User: The surface this nanobody covers is a stretch of loops, bordered by helices and strands, on a glycosyltransferase family 2 protein from the Terrabacteria group.

Target, possibly one domain of the protein: PGVARMMALSRASGELIKALDADDLLTPGALSRDIAVLADPAIDWTTCRVLDLLPDGTTAGFDSDPDEGPIERGAILRHWQRNGYVSSVVAGTLCIRRELLLELGGWMALPASEDTGLILAANACSDGYFIATCGMFYRKWPGQVTKSAAHNDDGERLARMRLIEERAEVMLAGRRCRATPSRTDPGSPPGSASGT

Starting nanobody: EVQLVESGGGLVQPGGSLRLSCTTSTSLSNIVLMGWYRQAPGKQRELVASITILGTQRYADSMKGRFTISRDNARNTVFLEMNNLTTEDTAVYYCNAKIKVGIYRGSSYWGQGTQVTVSS

Predicted starting complex, target first:
Amino acid sequence: PGVARMMALSRASGELIKALDADDLLTPGALSRDIAVLADPAIDWTTCRVLDLLPDGTTAGFDSDPDEGPIERGAILRHWQRNGYVSSVVAGTLCIRRELLLELGGWMALPASEDTGLILAANACSDGYFIATCGMFYRKWPGQVTKSAAHNDDGERLARMRLIEERAEVMLAGRRCRATPSRTDPGSPPGSASGT
Amino acid sequence: EVQLVESGGGLVQPGGSLRLSCTTSTSLSNIVLMGWYRQAPGKQRELVASITILGTQRYADSMKGRFTISRDNARNTVFLEMNNLTTEDTAVYYCNAKIKVGIYRGSSYWGQGTQVTVSS
Repeated sequence: PGVARMMALSRASGELIKALDADDLLTPGALSRDIAVLADPAIDWTTCRVLDLLPDGTTAGFDSDPDEGPIERGAILRHWQRNGYVSSVVAGTLCIRRELLLELGGWMALPASEDTGLILAANACSDGYFIATCGMFYRKWPGQVTKSAAHNDDGERLARMRLIEERAEVMLAGRRCRATPSRTDPGSPPGSASGT
Repeated sequence: EVQLVESGGGLVQPGGSLRLSCTTSTSLSNIVLMGWYRQAPGKQRELVASITILGTQRYADSMKGRFTISRDNARNTVFLEMNNLTTEDTAVYYCNAKIKVGIYRGSSYWGQGTQVTVSS
């Protein structure tokens, strides 16, 4: 089991926050790719391909990884809803602008690393990008515990899942985050956008 | 390992109704998504309806209003009520259960199917 961390990155790209788990391994170039993509002010956050690193040294991918490129708002929520609450992206690879993270309530407002609530909210109200180059390995080891649902735990788990879903749906239907850099419109000054 | 047993199929006249049942070998509280699919001769298998562990129902567009999916946790059973059937509803109907293995993976299990035939 890992411990989630946040790291501040490069001032040249503005302040970026990168999620990390102590037990996970970044691959060469992972942070550089996040920074390069986020140099585009139209992109608010990134996530990347992850591979499981098995005890025998082999790797295994995830069937639902998106294609390289922009992630349509709401696509992660729709996948999650339609596929038994299995996320199409790994929240532990998130790299996100600090201002947006604060607008979304930060990591402290959302549950631990198994909770996809932050990335569902970010996908609902801002513009993400999926980096298909593998940026992280999830180490797996023998005897790693997988928690089974129990009846008593189900009530609290289901209530939390419902809250996460409702928040993302409300954001998708009627709210834009203001941390998004200004759109490039003909005649609009940079940084003058007023959000609705 | 989850076993699914469908029942309730059969022969029915156009305009009739059937209720399909899918009983699972594990508690429905362990199954995050239950679905009914169908496959007509020469066609690909298609989603008919699904219901999540949160109770959220989804229907294919052509079935909305005629079909109702529901679950009974006490019996470990998911139902598909099919009303106003037409010959185009003739197919083998399959139950599917998805169990979440982790945040990013699930396992999927299928029943053997039950035949629904709509003919006069």

How do they fit together?

Expert: Everything said here about structure and binding comes from computation, not measurement. Numbering runs sequentially along each chain, without an antibody scheme. The target's loop from N83 to G92 crosses the site. The binder's CDR1 lies by its beginning, CDR2 meets Y85 and the helix carrying L158, and CDR3 follows the loop and reaches F62. Mutations are always in the binder, and the residues they touch are the target's.

User: What does T52→L do in CDR2?

Expert: T52 packs against the target's Y85 and hydrogen-bonds to it. With leucine, the design scores far below the start, and no reliable pose emerges. Losing the hydroxyl while adding bulk probably suits this spot poorly.

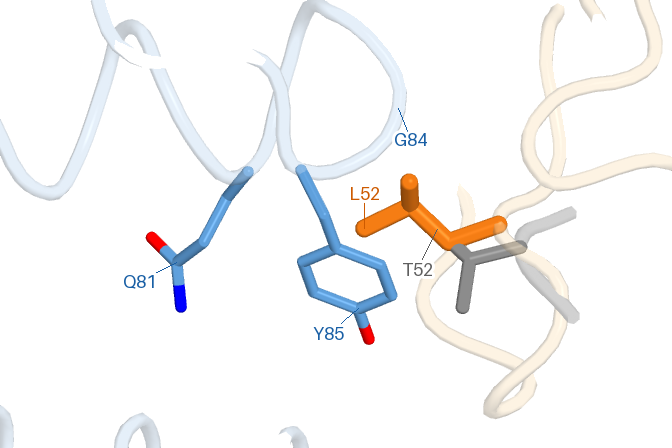
T52→L beside target Q81, G84 and Y85, with the old side chain gray, the new one orange and target residues blue. Dashes in these pictures mark polar contacts in a single prediction; the discussion ignores those that don't recur across predictions.

User: And S29→H in CDR1?

Expert: S29 only grazes the target's D154. The design scores level with the start, which remains the running best. H29 makes a backbone hydrogen bond with R157, and binder V32 gains contact with Y85, without evident benefit.

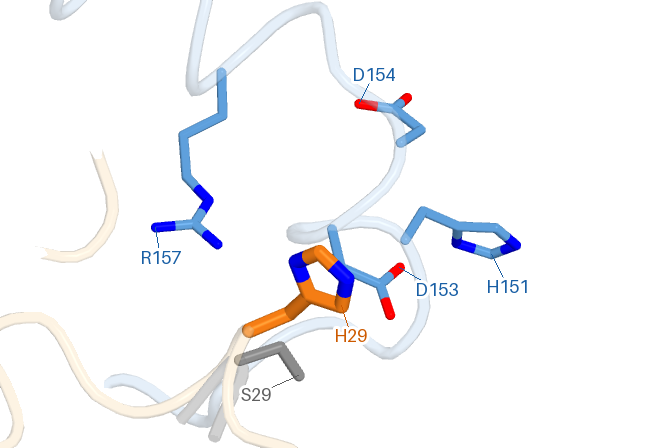
S29→H with target H151, D153, D154 and R157.

User: What about K98→D/Y104→S in CDR3?

Expert: K98 rests on the target's N83. Y104 lies against F62, S87, V89, V90 and Y138, and hydrogen-bonds to the backbone of A91. This design is far less likely to bind, by the model, and has no dependable pose. Removing the broad ring could explain that, but so could the charge reversal at 98.

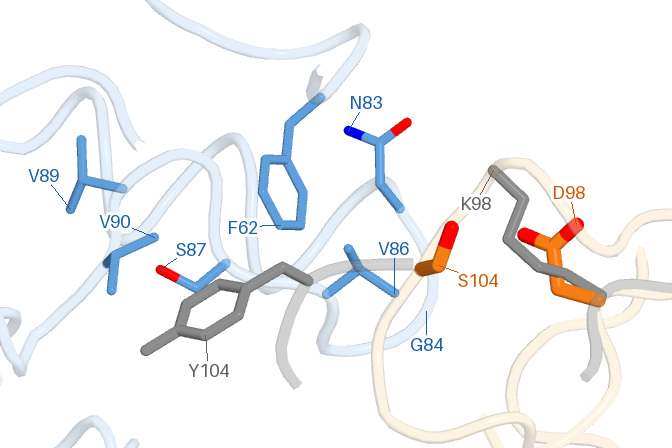
K98→D/Y104→S laid onto the earlier pose, near target F62, N83, S87 and V90.

User: How does T56→E/Y104→M fare?

Expert: T56 brushes the target's Y85 and E165, while Y104 fills the patch around V89 and V90. The pair is computed to be strongly unfavorable, with no trustworthy placement. Methionine lacks tyrosine's hydroxyl, and the glutamate might be repelled by E165; their effects cannot be separated.

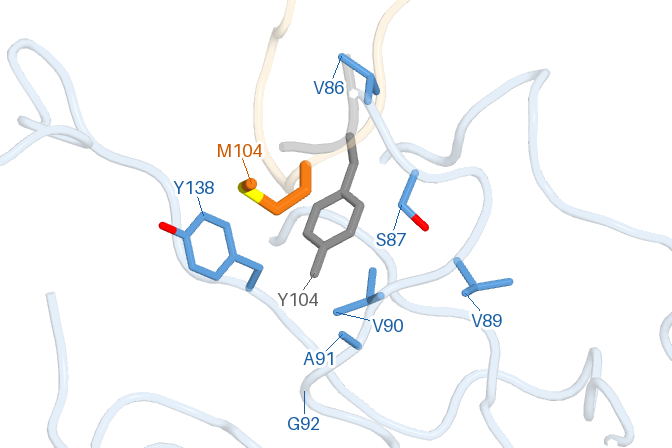
Y104→M with target S87, V89, V90, A91 and Y138.

User: What happens with V101→I?

Expert: V101, in CDR3, has no lasting contact with the target. The design scores above the start and becomes the running best. I101 makes no steady contact either, although binder V32 now leans on Y85. The contacts don't readily explain the gain; isoleucine may help shape the loop.

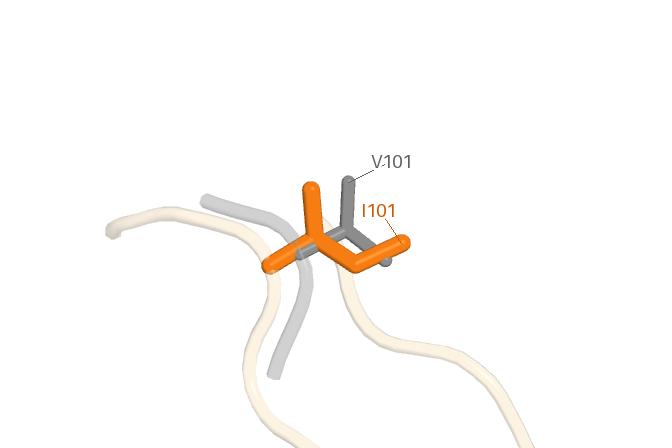
V101→I, with no target residue close enough to be drawn.

User: And S29→A on that background?

Expert: In the running best, S29 has a backbone hydrogen bond with the target's R157. Alanine is expected to leave affinity about unchanged and is not kept. It only skims R157, suggesting that this bond matters little.

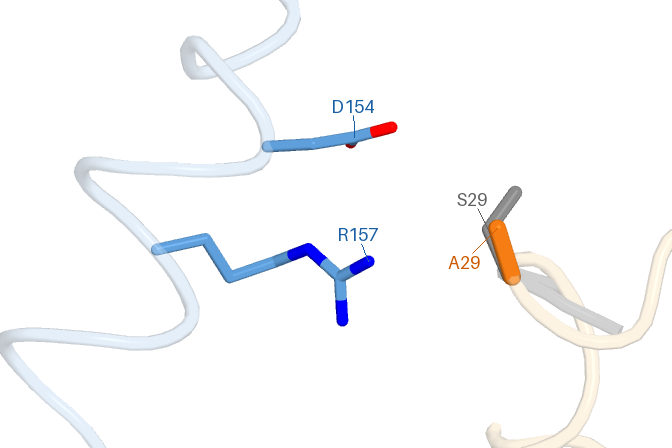
S29→A with target D154 and R157.

User: What does I103→E do?

Expert: I103 pairs backbone to backbone with the target's S87. The mutation is expected to enhance affinity, and joins I101 in the running best. E103 keeps that pairing and adds hydrogen bonds to the target's S113 and T116. A carboxylate can accept bonds from their hydroxyls where isoleucine cannot, which plausibly explains the gain.

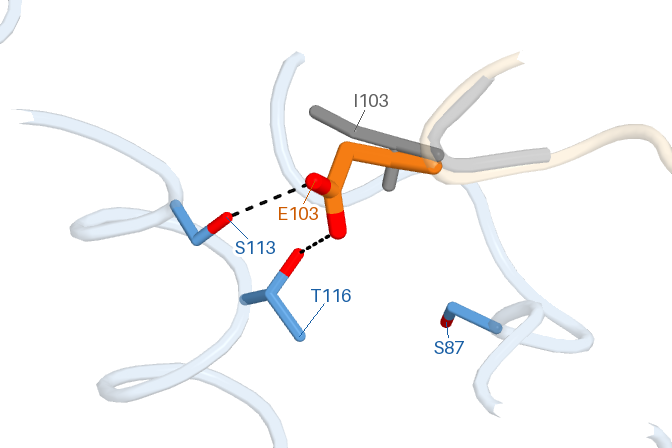
I103→E with target S87, S113 and T116.

User: What about G102→E next door?

Expert: G102 has only slight contact with the target's V86. The mutation is computed to be neutral and is left behind. E102 grazes V86 and K140, and binder K100 gains packing on V86. Meanwhile binder Y104 loses its contacts with S87 and A91, and binder R105 loses a bond to G61 and nears the like-charged K140. These shifts may cancel out.

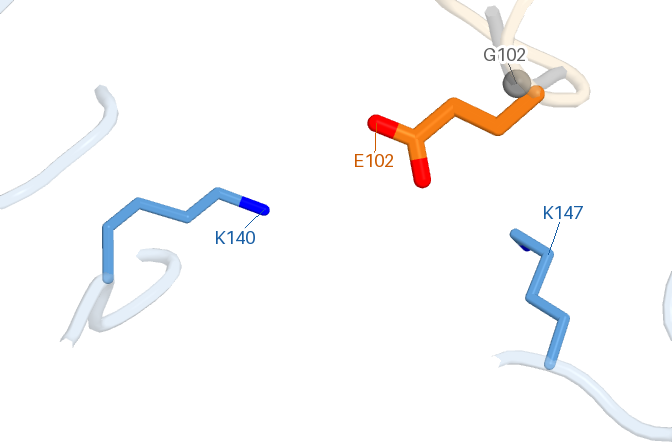
G102→E with target K140 and K147.

User: And T52→S/Y104→G?

Expert: T52 bonds to the target's Y85, and Y104 spreads from F62 to Y138. The design scores far below the running best and finds no credible pose. Serine keeps a hydroxyl but loses a methyl group, while glycine removes the whole side chain. Lost packing at either site could be responsible.

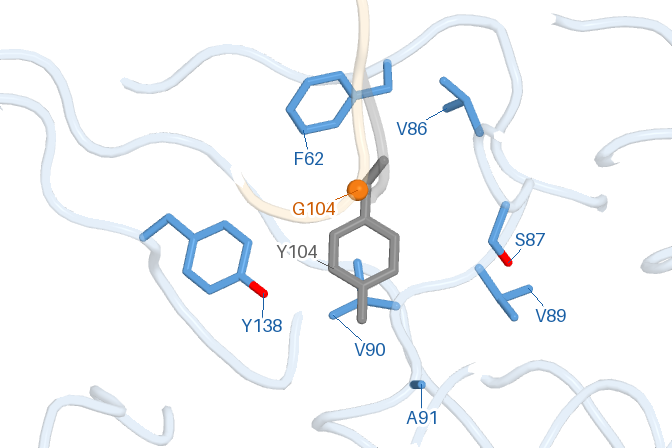
Y104→G with target F62, S87, V89, V90 and Y138.

User: How about G102→L/R105→K?

Expert: G102 skims the target's V86. R105 forms a salt bridge with D52, bonds to the backbone of G61 and lies on F62. By the model, this design is about as likely to bind as the running best, which stands. Both new residues merely brush V86, binder Y104 loses contacts with S87, V89 and A91, and binder K100 gains packing on V86. The salt bridge therefore seems dispensable, at least in this pairing.

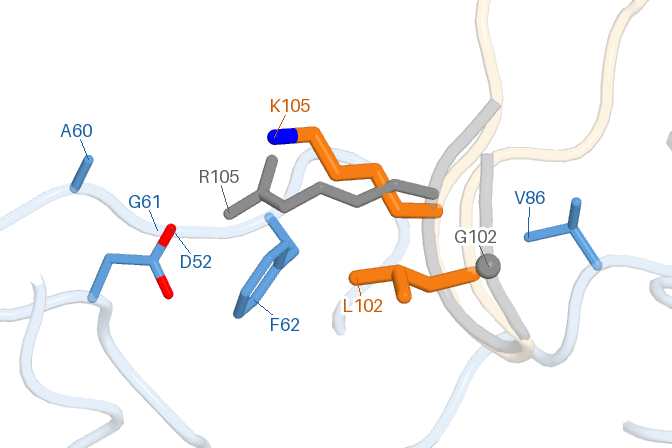
G102→L/R105→K with target D52, G61, F62 and V86.

User: What does T52→W give?

Expert: T52 holds the target's Y85 through packing and a hydrogen bond. Tryptophan is expected to reduce affinity sharply, and the complex has no reliable arrangement. As with leucine, the side chain is probably too large for the space.

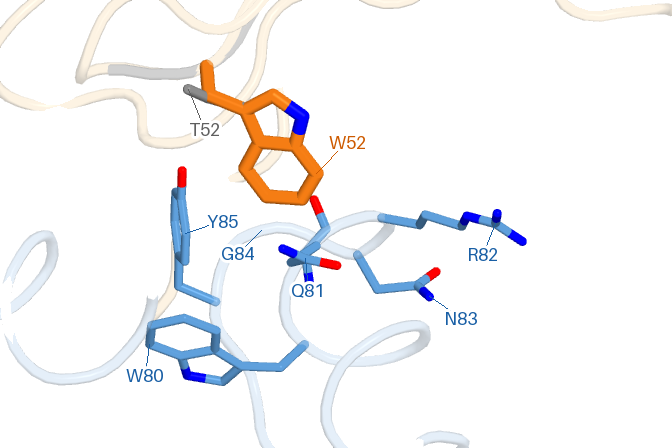
T52→W laid onto the earlier pose, near target W80, Q81, G84 and Y85.

User: And G102→R?

Expert: G102 sits in light contact with the target's V86. The design scores on a par with the running best and is not carried forward. R102 forms a salt bridge with the target's D52 but approaches the positive K140, so repulsion may offset attraction.

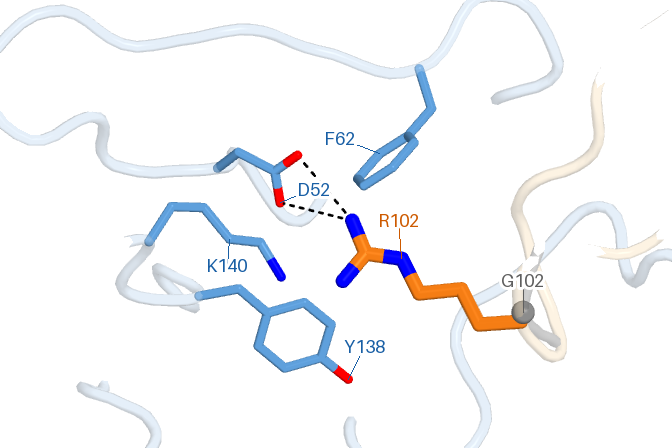
G102→R with target D52, F62, Y138 and K140.

User: What about L54→Y/K98→Q?

Expert: L54 nestles among the target's Y85, L158, M161 and R162, and K98 lies on N83. Together the mutations are computed to be highly unfavorable, leaving no convincing pose. Tyrosine may crowd the leucine's niche, though removing the charge at 98 could also contribute.

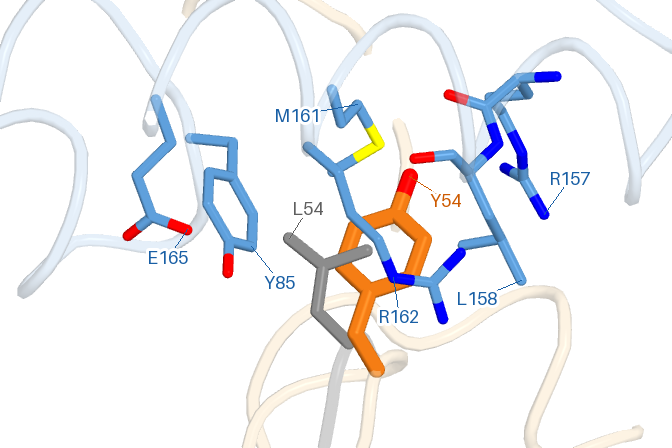
L54→Y laid onto the earlier pose, near target Y85, L158, M161 and R162.

User: How does T52→V/K100→L compare?

Expert: Both old residues pack on the target's Y85 and hydrogen-bond to it, K100 to its backbone. The design is less likely to bind than the running best, by the model. V52 still packs on Y85, and L100 on Y85 and V86, but both hydrogen bonds vanish. Binder K98 trades packing on N83 for a bond to its backbone, and binder E103 nears the like-charged D115. Y85 seems to favor polar partners here, though neither mutation is isolated.

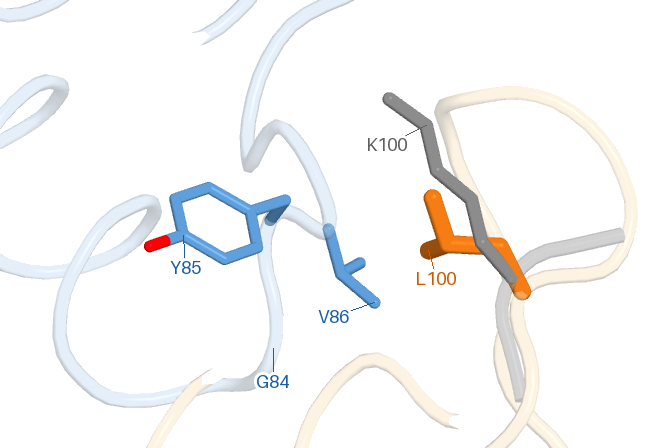
K100→L with target G84, Y85 and V86.

User: And V32→D in CDR1?

Expert: V32 lies against the target's G84 and Y85. Aspartate is computed to make little difference and is not kept. It stays on G84 and forms a salt bridge with R157, while binder T56 bonds to E165 and binder K100 packs on V86. Lost packing on Y85 and the cost of partly burying a charge may balance those gains.

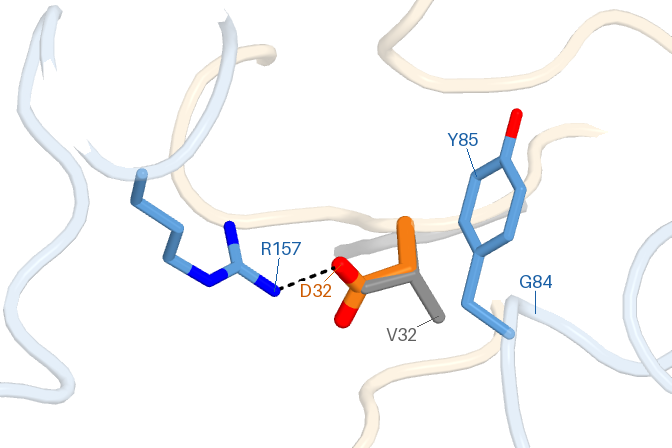
V32→D with target G84, Y85 and R157.

User: What does L33→N do?

Expert: L33 covers the target's N83 and G84. The design falls far below the running best in score, without a dependable pose. Asparagine is similar in size but polar, so nonpolar packing on this part of the loop probably matters.

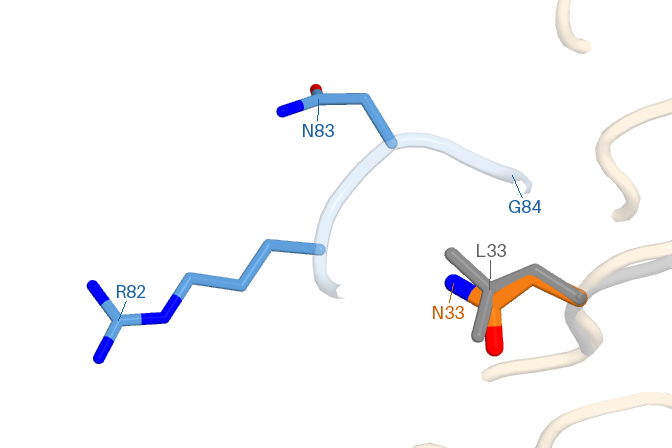
L33→N laid onto the earlier pose, near target R82, N83 and G84.

User: What about V32→T/Y104→R?

Expert: V32 rests on the target's G84 and Y85. Y104 packs from F62 across V89 and V90 to Y138, bonding to the backbone of A91. This design is more likely to bind, by the model, and becomes the running best.

T32 stays on G84 and bonds to its backbone. R104 packs along F62 and S87 through V90, forms a salt bridge with D65, and hydrogen-bonds to S64 and the backbones of S87 and S88. Binder E103 trades S113 and T116 for packing on V90 and the bond to A91, and binder K100 packs on V86. Arginine may replace the ring's packing while reaching polar partners that serine, methionine and glycine could not, but the credit cannot be divided between the mutations.

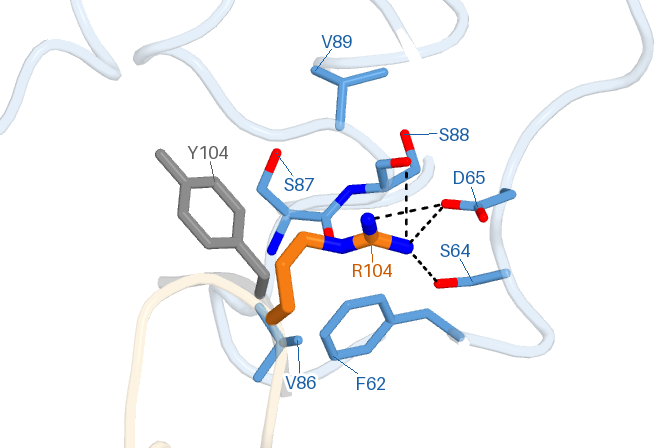
Y104→R with target F62, S64, D65, S87, S88 and V89.

User: And L54→S?

Expert: L54 packs among the target's Y85, L158, M161, R162 and E165, with a backbone hydrogen bond to R162. Serine is expected to reduce affinity greatly, and no reliable pose remains. It probably leaves a largely nonpolar niche unfilled.

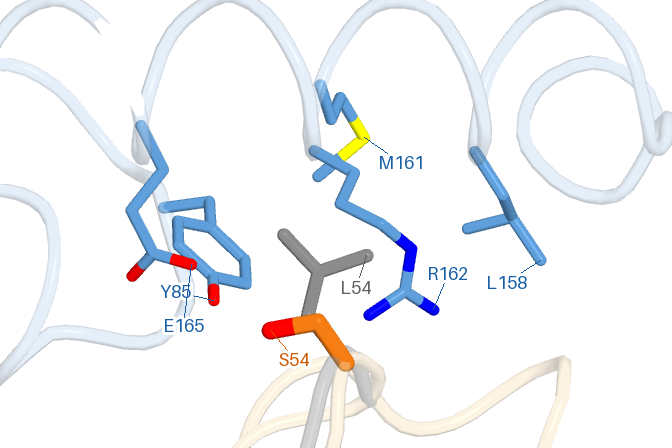
L54→S laid onto the earlier pose, near target Y85, L158, M161, R162 and E165.

User: Which design comes out best overall?

Expert: The one carrying V32→T/V101→I/I103→E/Y104→R. It scores far above the start, and its interface is predicted with confidence.

Its sequence: EVQLVESGGGLVQPGGSLRLSCTTSTSLSNITLMGWYRQAPGKQRELVASITILGTQRYADSMKGRFTISRDNARNTVFLEMNNLTTEDTAVYYCNAKIKIGERRGSSYWGQGTQVTVSS

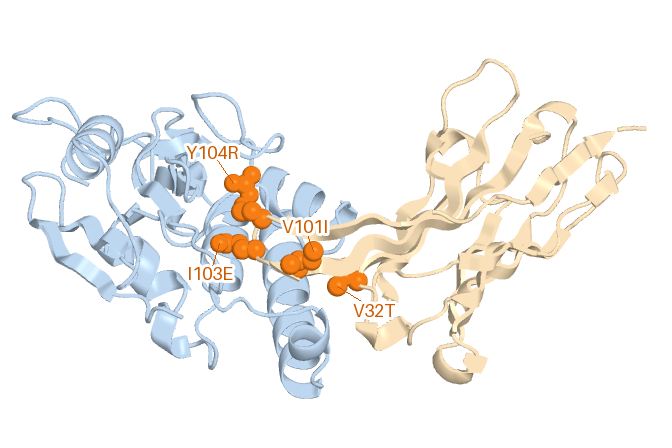
The whole final complex, with the target pale blue, the binder pale orange and side chains that differ from the start as orange spheres.

User: So what does this target want from a binder?

Expert: The predictions favor a close fit around the target's N83, G84 and Y85: leucine at binder 33, a small threonine that can hydrogen-bond at 52, and leucine at 54, between Y85 and the helix. Lysines at 98 and 100 and threonine at 32 belong to the best design, although their individual worth is untested.

In CDR3, they favor isoleucine at 101, glutamate at 103 with its backbone paired to the target's S87, and a long side chain at 104 that both packs and hydrogen-bonds, with arginine also reaching the target's D65. Binder positions 29 and 102 tolerate variety, and new salt bridges from 32 or 102 bring no predicted gain.

The model disfavors bulk at 52, asparagine at 33 and serine at 54. On the weaker evidence of paired mutations, it also argues against tyrosine at 54, against serine, methionine or glycine at 104, and against giving up both hydrogen bonds to the target's Y85.